# Reshaping an antibody against an ArnR1-like winged helix-turn-helix protein

The target is an ArnR1-like winged helix-turn-helix domain-containing protein, or possibly one domain of it.

Target sequence: MSRSNRGKYQSIEKILYLANQDKMLNVSVRESEGTDLNNRVNLLLDSNCLEFVKNNGEDKFYKTTKKGKVKLLKMQIKVRKEMGKPTDIHEFELEELLES

Starting antibody Fv: VH: EVQLLESGGGLVRPGGSLRLSCAASEFNFSEAAMVWVRQAPGKGLEWVSAIRGSGGRTYYADSVKSRFTISRDNSKNTLYLQMNSLRAEDTAVYYCARLRFHNGILTSLWGRGTLVTVSS VL: QSVLTQPPSVSAAPGQKVAVSCSGSSSNFGKRSFSWYQQLPGTAPKLLIYDDDERASGIPDRFSGSKSGTSATLGITGLQTGDEADYYCGTVDFSTFRLVFGGGTRLTVL

Backbone model:
Amino acid sequence: MSRSNRGKYQSIEKILYLANQDKMLNVSVRESEGTDLNNRVNLLLDSNCLEFVKNNGEDKFYKTTKKGKVKLLKMQIKVRKEMGKPTDIHEFELEELLES
Amino acid sequence: EVQLLESGGGLVRPGGSLRLSCAASEFNFSEAAMVWVRQAPGKGLEWVSAIRGSGGRTYYADSVKSRFTISRDNSKNTLYLQMNSLRAEDTAVYYCARLRFHNGILTSLWGRGTLVTVSS
Amino acid sequence: QSVLTQPPSVSAAPGQKVAVSCSGSSSNFGKRSFSWYQQLPGTAPKLLIYDDDERASGIPDRFSGSKSGTSATLGITGLQTGDEADYYCGTVDFSTFRLVFGGGTRLTVL
């Protein structure tokens, strides 16, 4: 699955999911200008669901905050229930984050 | 890069004690649940113990309960397994692993293992 | 508590396909997510499949996972000699917070 910031990775859920990986979300400095991705990243930054980590000249890197992880898990649980998929792991992780 | 590195294995007599360490790097250790999994020579994987990220809750397989103690020092990014009253059947390679629960992942990050041999 | 049963061994010729089963008796089997691990000789386990059917990063698409009823299945197509390894299924029982592994299946490529 490509870590590209195009196509199926531009939804709020996908952005939070990718930013929650060890590699973090990387967004091309050139590509981020004037895109729906840039707007959604800024929305998530403003709501404290993402945080900026670094810029290496080609890419900006973002990671998902605790608040963003809670948001991601709630979205995943909703979608997975609709699809009839297991949610036990996601519900456990959500409880872990809320208790901390 | 994210890594786990076990140490502290060795040869010990039955009834002895040993402490294993697992050094973690390049991820938020304090948020991650961690486990010990062991594998006796020629045998399968056996879960030994787990600890939540905060260290507030610990879990043990029945075969090691009361003899082994899992702990962590989040300021040092280090996981521990204190093994007391060792028996021959505890002979195994001991792996540390990170639990990552999103999307059903049990563990995607394993250490290389450390050998514990319990022999007379 | 759950027990995961795997056949002790499976084999097939290079280029063929094989399936490795992992079955349980728990009524909660369908409510759990399963993972598959490859262990090459002398190495640590490596994650192949998570969430029943998702490939881990870098795993070729000739590895696949599925789950139906009380059985999870790892499929391997286009077998290569480098696929000779032990394969384990795994899950978590959150009612007791216990990790459960199957007994392992040794794959031989003839």

The site spans helices and loops. It includes Tyr17 and Asn20, a helix bearing Gln76 and Arg80, and a stretch where hydrophobic Ile89 and Phe92 lie among acidic Asp88, Glu93, Glu96 and Glu99.

Binder residues carry H: (heavy chain) or L: (light chain), and target residues have no prefix. Numbering is sequential along each chain. Every structure and outcome here is computed rather than measured.

## Round 1: H:Arg52 to Lys, L:Asp52 to Glu

According to the structural model, H:Arg52 to Lys with L:Asp52 to Glu leaves binding essentially unaffected. In CDR-H2, lysine still rests against Phe92 and Glu96 but lacks arginine's salt bridges to Glu96 and Glu99. Either light-chain acid merely grazes Pro86. The starting design remains the running best.

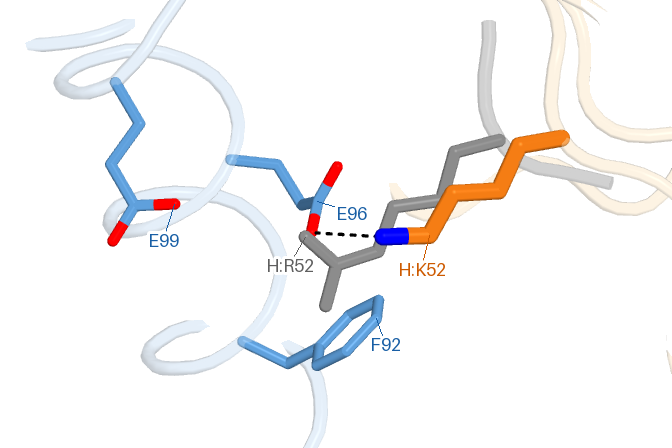
H:Arg52 to Lys, with the old side chain gray, the new one orange, and target residues Phe92, Glu96 and Glu99 blue. Dashes in these pictures mark polar contacts in a single prediction; only those that persist from model to model count as bonds in the text.

## Round 2: H:Ala33 to Asn, H:Arg52 to Lys

H:Ala33 to Asn with H:Arg52 to Lys makes a far stronger predicted binder, the new running best. In CDR-H1, alanine has no lasting contact, whereas asparagine hydrogen bonds to Glu96. Lysine keeps Phe92 and the Glu99 salt bridge. A hydrogen-bond donor and a positive charge plausibly suit this acidic helix, though neither replacement is tested alone.

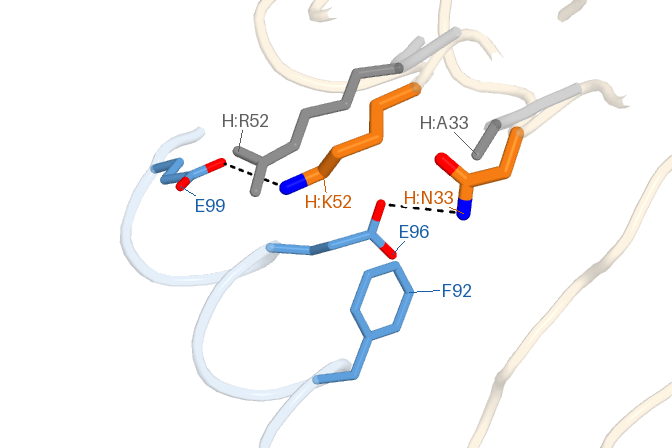
H:Ala33 to Asn and H:Arg52 to Lys near Phe92, Glu96 and Glu99, with the old binder overlaid on the new pose.

## Round 3: H:Asn103 to Tyr, H:Gly104 to Glu

Following H:Asn103 to Tyr and H:Gly104 to Glu, predicted binding is greatly reduced. These CDR-H3 positions lose their hydrogen bonds to Tyr17, Asn20 and Glu93, and the pose shifts. Tyrosine lies against Tyr17 and Gln76, while glutamate hardly reaches the target. The larger residues probably keep the loop from seating closely.

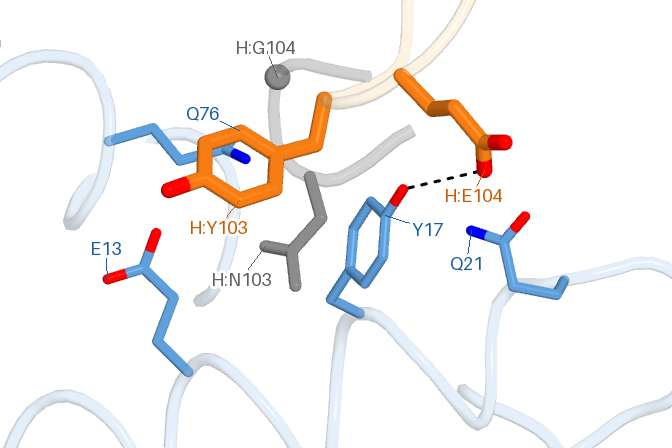
H:Asn103 to Tyr and H:Gly104 to Glu near Tyr17, Gln21 and Gln76, with the old binder overlaid.

## Round 4: H:Ser108 to Leu

H:Ser108 to Leu is favorable for predicted binding and joins the running best. Neither residue steadily touches the target, but elsewhere in CDR-H3, H:His102 settles against Asn20, and the backbones of H:Asn103 and H:Gly104 gain hydrogen bonds to Gln76 and His90, respectively. Leucine may act indirectly by shaping the loop.

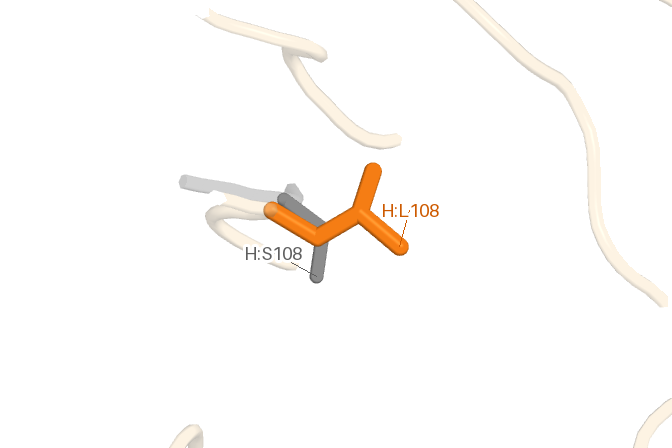
H:Ser108 to Leu, with no target residue close enough to draw.

## Round 5: L:Ser33 to Tyr, L:Phe94 to Trp

According to the model, L:Ser33 to Tyr with L:Phe94 to Trp sharply decreases binding. Beforehand, the CDR-L1 serine hydrogen bonds to Asp88, and the CDR-L3 phenylalanine covers Asp88, Ile89 and Phe92. The variant cannot be placed reliably on the target, so crowding by the larger rings is only a guess.

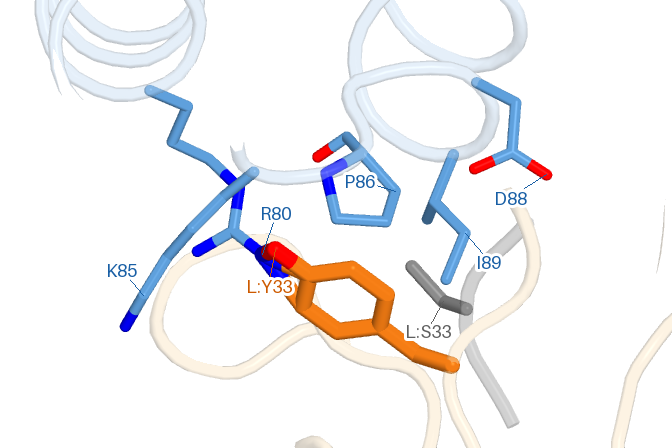
L:Ser33 to Tyr with Arg80, Pro86, Asp88 and Ile89.

## Round 6: H:Lys52 to Arg, L:Arg32 to Tyr

H:Lys52 to Arg with L:Arg32 to Tyr leaves a weaker predicted binder. In the running best, lysine now pairs with Glu96, while arginine instead meets Glu99 and Phe92. Either CDR-L1 residue only skims Pro86 and Asp88. The CDR-H3 bonds to Gln76 and His90 disappear, and either replacement could be responsible.

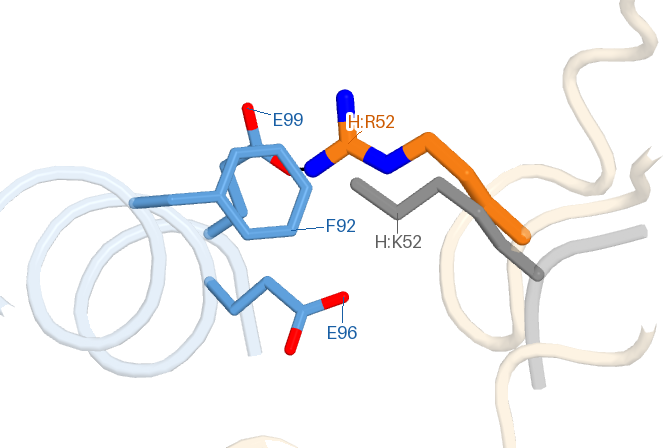
H:Lys52 to Arg beside Phe92, Glu96 and Glu99.

## Round 7: L:Asp51 to Tyr

Following L:Asp51 to Tyr, modelled binding is greatly reduced. This CDR-L2 aspartate forms a salt bridge with Arg80. Tyrosine touches a wider surface and hydrogen bonds to Ile89 and His90, but the charge pair is gone, as are the CDR-H3 bonds to Gln76 and His90. The added contacts apparently cannot repay those they displace.

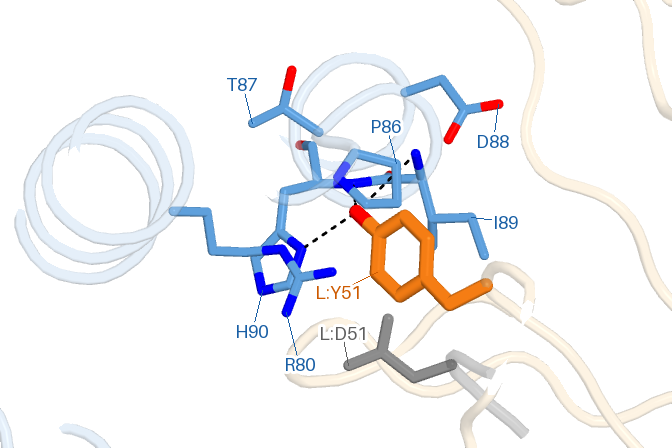
L:Asp51 to Tyr among Arg80, Pro86, Thr87, Ile89 and His90.

## Round 8: H:Phe101 to Trp, L:Phe94 to Leu

H:Phe101 to Trp with L:Phe94 to Leu is predicted to be unfavorable. Both phenylalanines cover Ile89 and Phe92. Tryptophan, in CDR-H3, leaves Ile89 and hydrogen bonds to Glu96, which H:Asn33 releases. Leucine keeps the hydrophobic contacts but loses Asp88. The original rings seem to fit better as a pair.

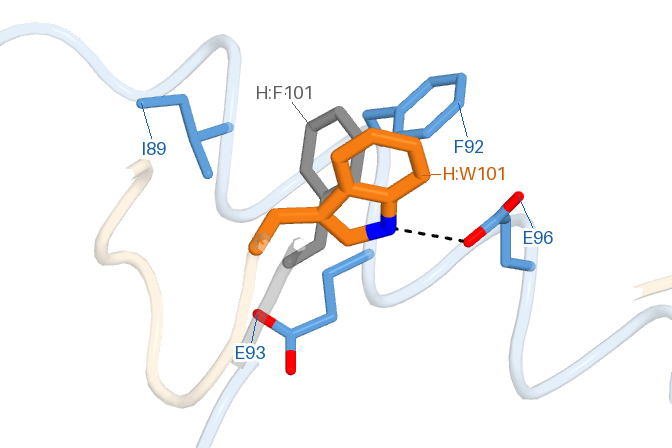
H:Phe101 to Trp beside Ile89, Phe92, Glu93 and Glu96.

## Round 9: H:Leu106 to Phe, L:Phe94 to Tyr

In the model, H:Leu106 to Phe with L:Phe94 to Tyr greatly decreases binding. The CDR-H3 position still contacts Ile89, while tyrosine trades Ile89 for a hydrogen bond to Asp88. Heavy-chain bonds to Glu96, Gln76 and His90 vanish, suggesting that extra bulk here disturbs the wider interface.

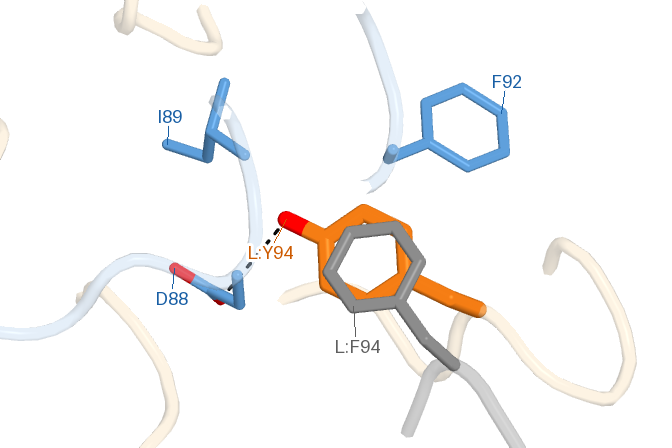
L:Phe94 to Tyr beside Asp88, Ile89 and Phe92.

## Round 10: H:Arg100 to Asn, L:Arg32 to Ile

H:Arg100 to Asn with L:Arg32 to Ile gives a weaker predicted binder. The CDR-H3 arginine only brushes Asp22, and the CDR-L1 arginine Pro86 and Asp88. Their replacements add nothing, so local contacts explain little. Losing positive charge near an acidic surface may matter, as may the loss of H:Phe101's contacts with Ile89 and Glu93.

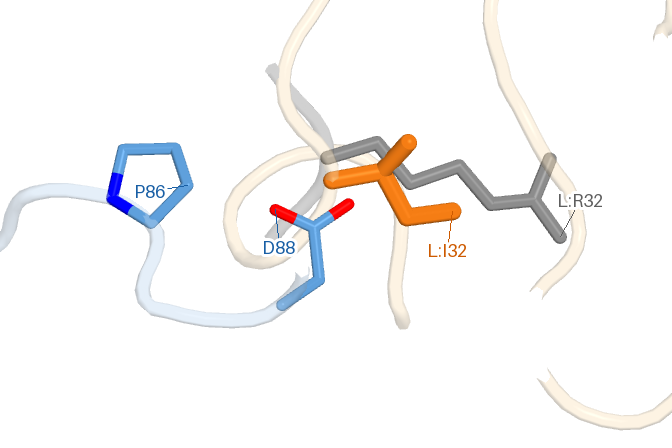
L:Arg32 to Ile near Pro86 and Asp88.

## Round 11: H:Asn33 to Lys, H:Lys52 to Asn

Following H:Asn33 to Lys and H:Lys52 to Asn, predicted binding is reduced. The swap passes the Glu96 salt bridge to H:Lys33, while H:Asn52 scarcely reaches that acid. Salt bridges form elsewhere, but L:Ser33 loses its bonds to Asp88 and H:Asn103 its bond to Glu93. Where the charge sits appears to matter.

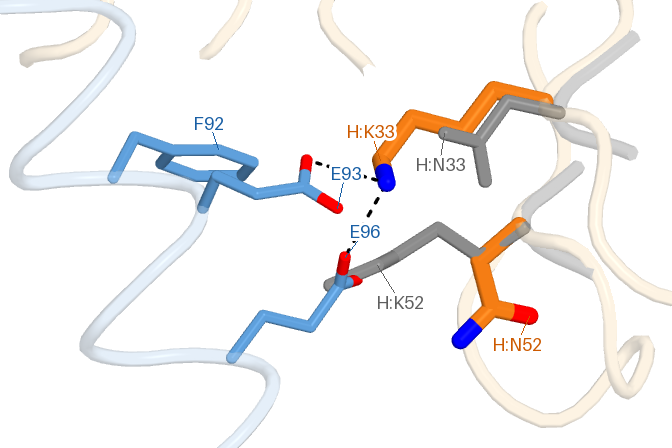
H:Asn33 to Lys and H:Lys52 to Asn near Phe92, Glu93 and Glu96, with the old binder overlaid.

## Round 12: H:Lys52 to Asn

H:Lys52 to Asn alone is strongly unfavorable in the prediction. The Glu96 salt bridge goes, asparagine finds no stable partner, and CDR-H3 loses contacts with Gln76, Ile89 and His90. The milder loss in round 11 suggests that H:Lys33 partly supplies the missing charge there.

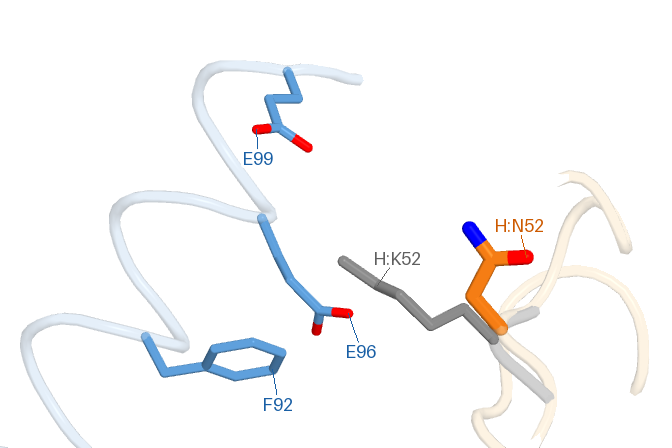
H:Lys52 to Asn with Phe92, Glu96 and Glu99.

## Round 13: H:Gly104 to Lys, H:Leu106 to Tyr

According to the model, H:Gly104 to Lys with H:Leu106 to Tyr steeply decreases binding. Lysine gains a salt bridge to Glu13 but gives up glycine's backbone bonds to His90 and Glu93. Tyrosine keeps the Ile89 contact. As in round 3, glycine may be what lets the backbone approach, although it is never replaced alone.

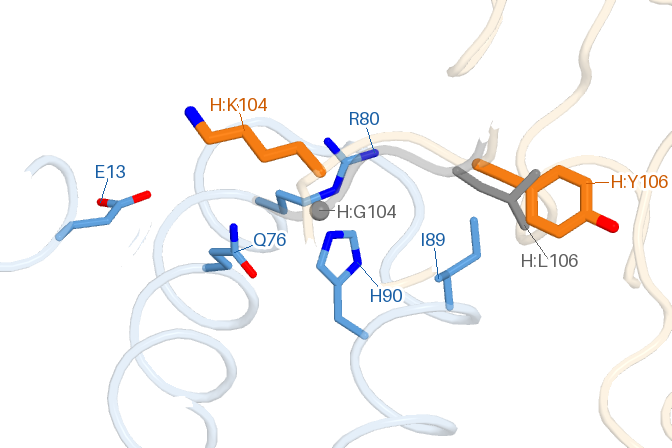
H:Gly104 to Lys and H:Leu106 to Tyr near Glu13, Gln76, Ile89 and His90, with the old binder overlaid.

## Round 14: H:Asn103 to Glu, L:Lys31 to Gln

H:Asn103 to Glu with L:Lys31 to Gln leaves a far weaker predicted binder. Glutamate reaches Gln21 and Leu72 but loses the bonds to Gln76 and the Tyr17 backbone. Unlike asparagine, its charged side chain cannot donate a hydrogen bond. The CDR-L1 position stays peripheral, though both replacements make the binder more negative, which this acidic site may disfavor.

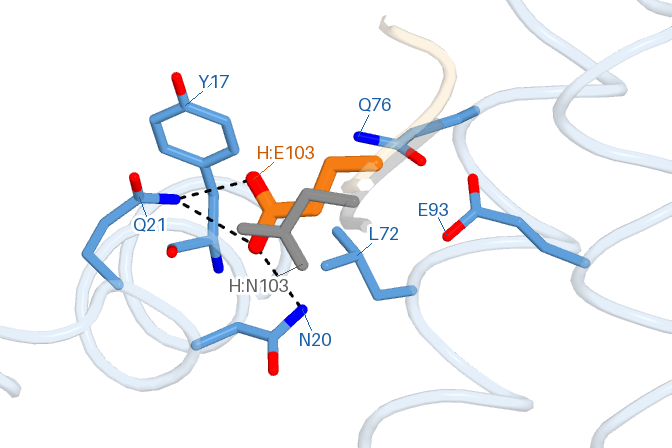
H:Asn103 to Glu among Tyr17, Asn20, Gln21, Leu72 and Gln76.

## Round 15: H:Asn103 to Leu, L:Gly30 to Tyr

Following H:Asn103 to Leu and L:Gly30 to Tyr, computed binding is greatly reduced. Leucine keeps the packing and its own backbone bonds, but its nonpolar side chain cannot hydrogen bond to Tyr17 or Asn20. The CDR-L1 position only grazes Pro86 either way. This points toward the amide's importance without ruling out a cost from tyrosine.

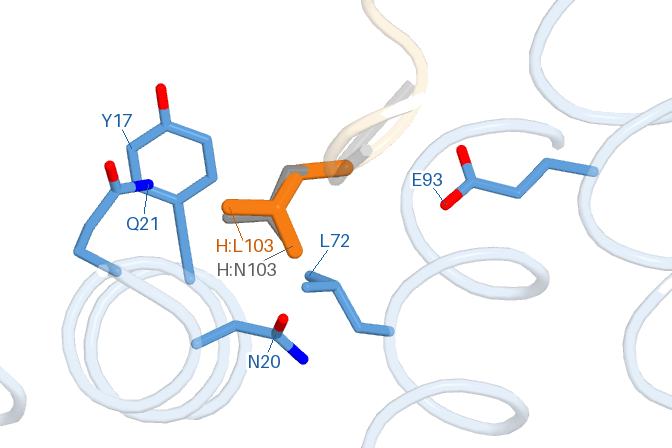
H:Asn103 to Leu among Tyr17, Asn20, Leu72 and Glu93.

## Round 16: H:Gly55 to Asn, H:Leu108 to Val

H:Gly55 to Asn with H:Leu108 to Val is favorable for predicted binding, and both enter the running best. The CDR-H2 asparagine comes just within reach of Glu99, while valine, like leucine, has no lasting contact. Neighboring H:Ser54 now meets Glu96 and hydrogen bonds to Glu99. The benefit looks indirect and could come from either replacement.

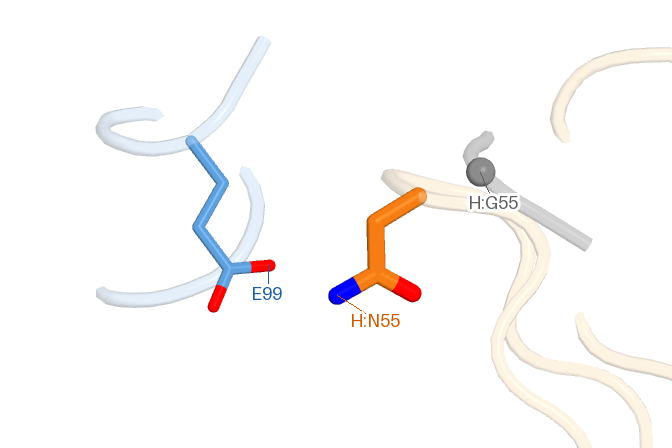
H:Gly55 to Asn near Glu99.

## Round 17: H:His102 to Ser

In the model, H:His102 to Ser leaves binding about the same, and histidine stays. Serine gives up this CDR-H3 position's hydrogen bonds to Asn20 and Glu93. New contacts from H:Ser54 to Glu96 and from H:Asn103 to Leu72 may compensate.

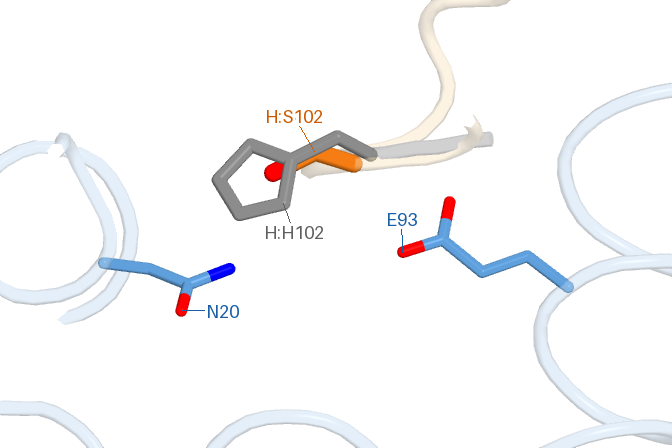
H:His102 to Ser beside Asn20 and Glu93.

## Round 18: H:Ser54 to Ala

H:Ser54 to Ala leaves a roughly equal predicted binder, so the running best keeps serine. Alanine still touches Glu96 but has no hydroxyl for Glu99. That hydrogen bond therefore seems dispensable and is unlikely to explain round 16 by itself.

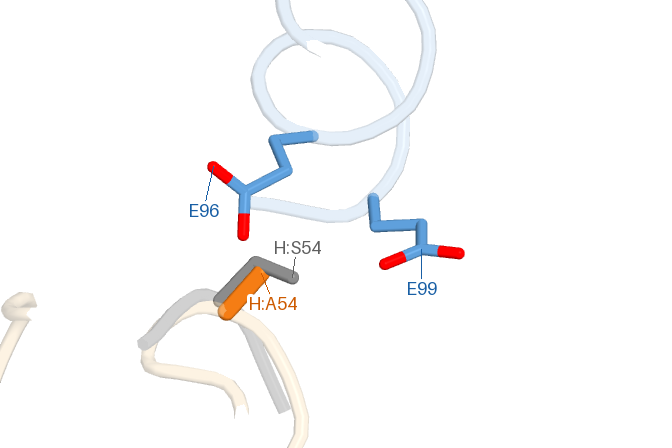
H:Ser54 to Ala beside Glu96 and Glu99.

## The overall best design

The round 16 design is the overall best, with far better predicted binding than the start. Its net replacements are H:Ala33 to Asn, H:Arg52 to Lys, H:Gly55 to Asn and H:Ser108 to Val.

Final sequence: VH: EVQLLESGGGLVRPGGSLRLSCAASEFNFSEANMVWVRQAPGKGLEWVSAIKGSNGRTYYADSVKSRFTISRDNSKNTLYLQMNSLRAEDTAVYYCARLRFHNGILTVLWGRGTLVTVSS VL: QSVLTQPPSVSAAPGQKVAVSCSGSSSNFGKRSFSWYQQLPGTAPKLLIYDDDERASGIPDRFSGSKSGTSATLGITGLQTGDEADYYCGTVDFSTFRLVFGGGTRLTVL

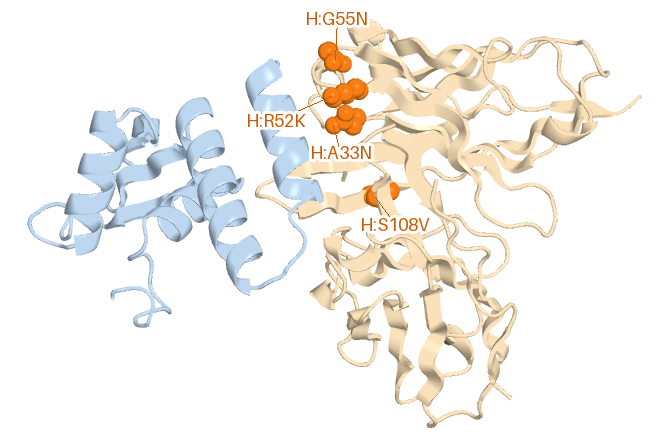
The whole final complex, with the target pale blue, the binder pale orange and side chains that differ from the start as orange spheres.

## What this target wants from a binder

The predictions favor well-placed charges: lysine at H:52 toward Glu96 or Glu99, accompanied by the donor H:Asn33, and aspartate at L:51 opposite Arg80. They also favor covering Ile89 and Phe92 with hydrophobic side chains, supplied by H:Phe101, H:Leu106, L:Phe94 and the untested L:Phe97, with small L:Ser33 beside Asp88.

In CDR-H3, the favored arrangement is a compact amide at H:103 for Tyr17 and Asn20, then glycine at H:104, with the loop backbone bonding to Gln76, His90 and Glu93. These loop and packing preferences rest on paired replacements, so each is tentative. H:108 does better with leucine than serine despite lacking steady contact, while H:102 tolerates serine and H:54 alanine.

The predictions argue against larger rings around Ile89, stripping positive charge near the acidic surface, and trading the Arg80 salt bridge or the hydrogen bonds of H:103 and H:104 for broader contact.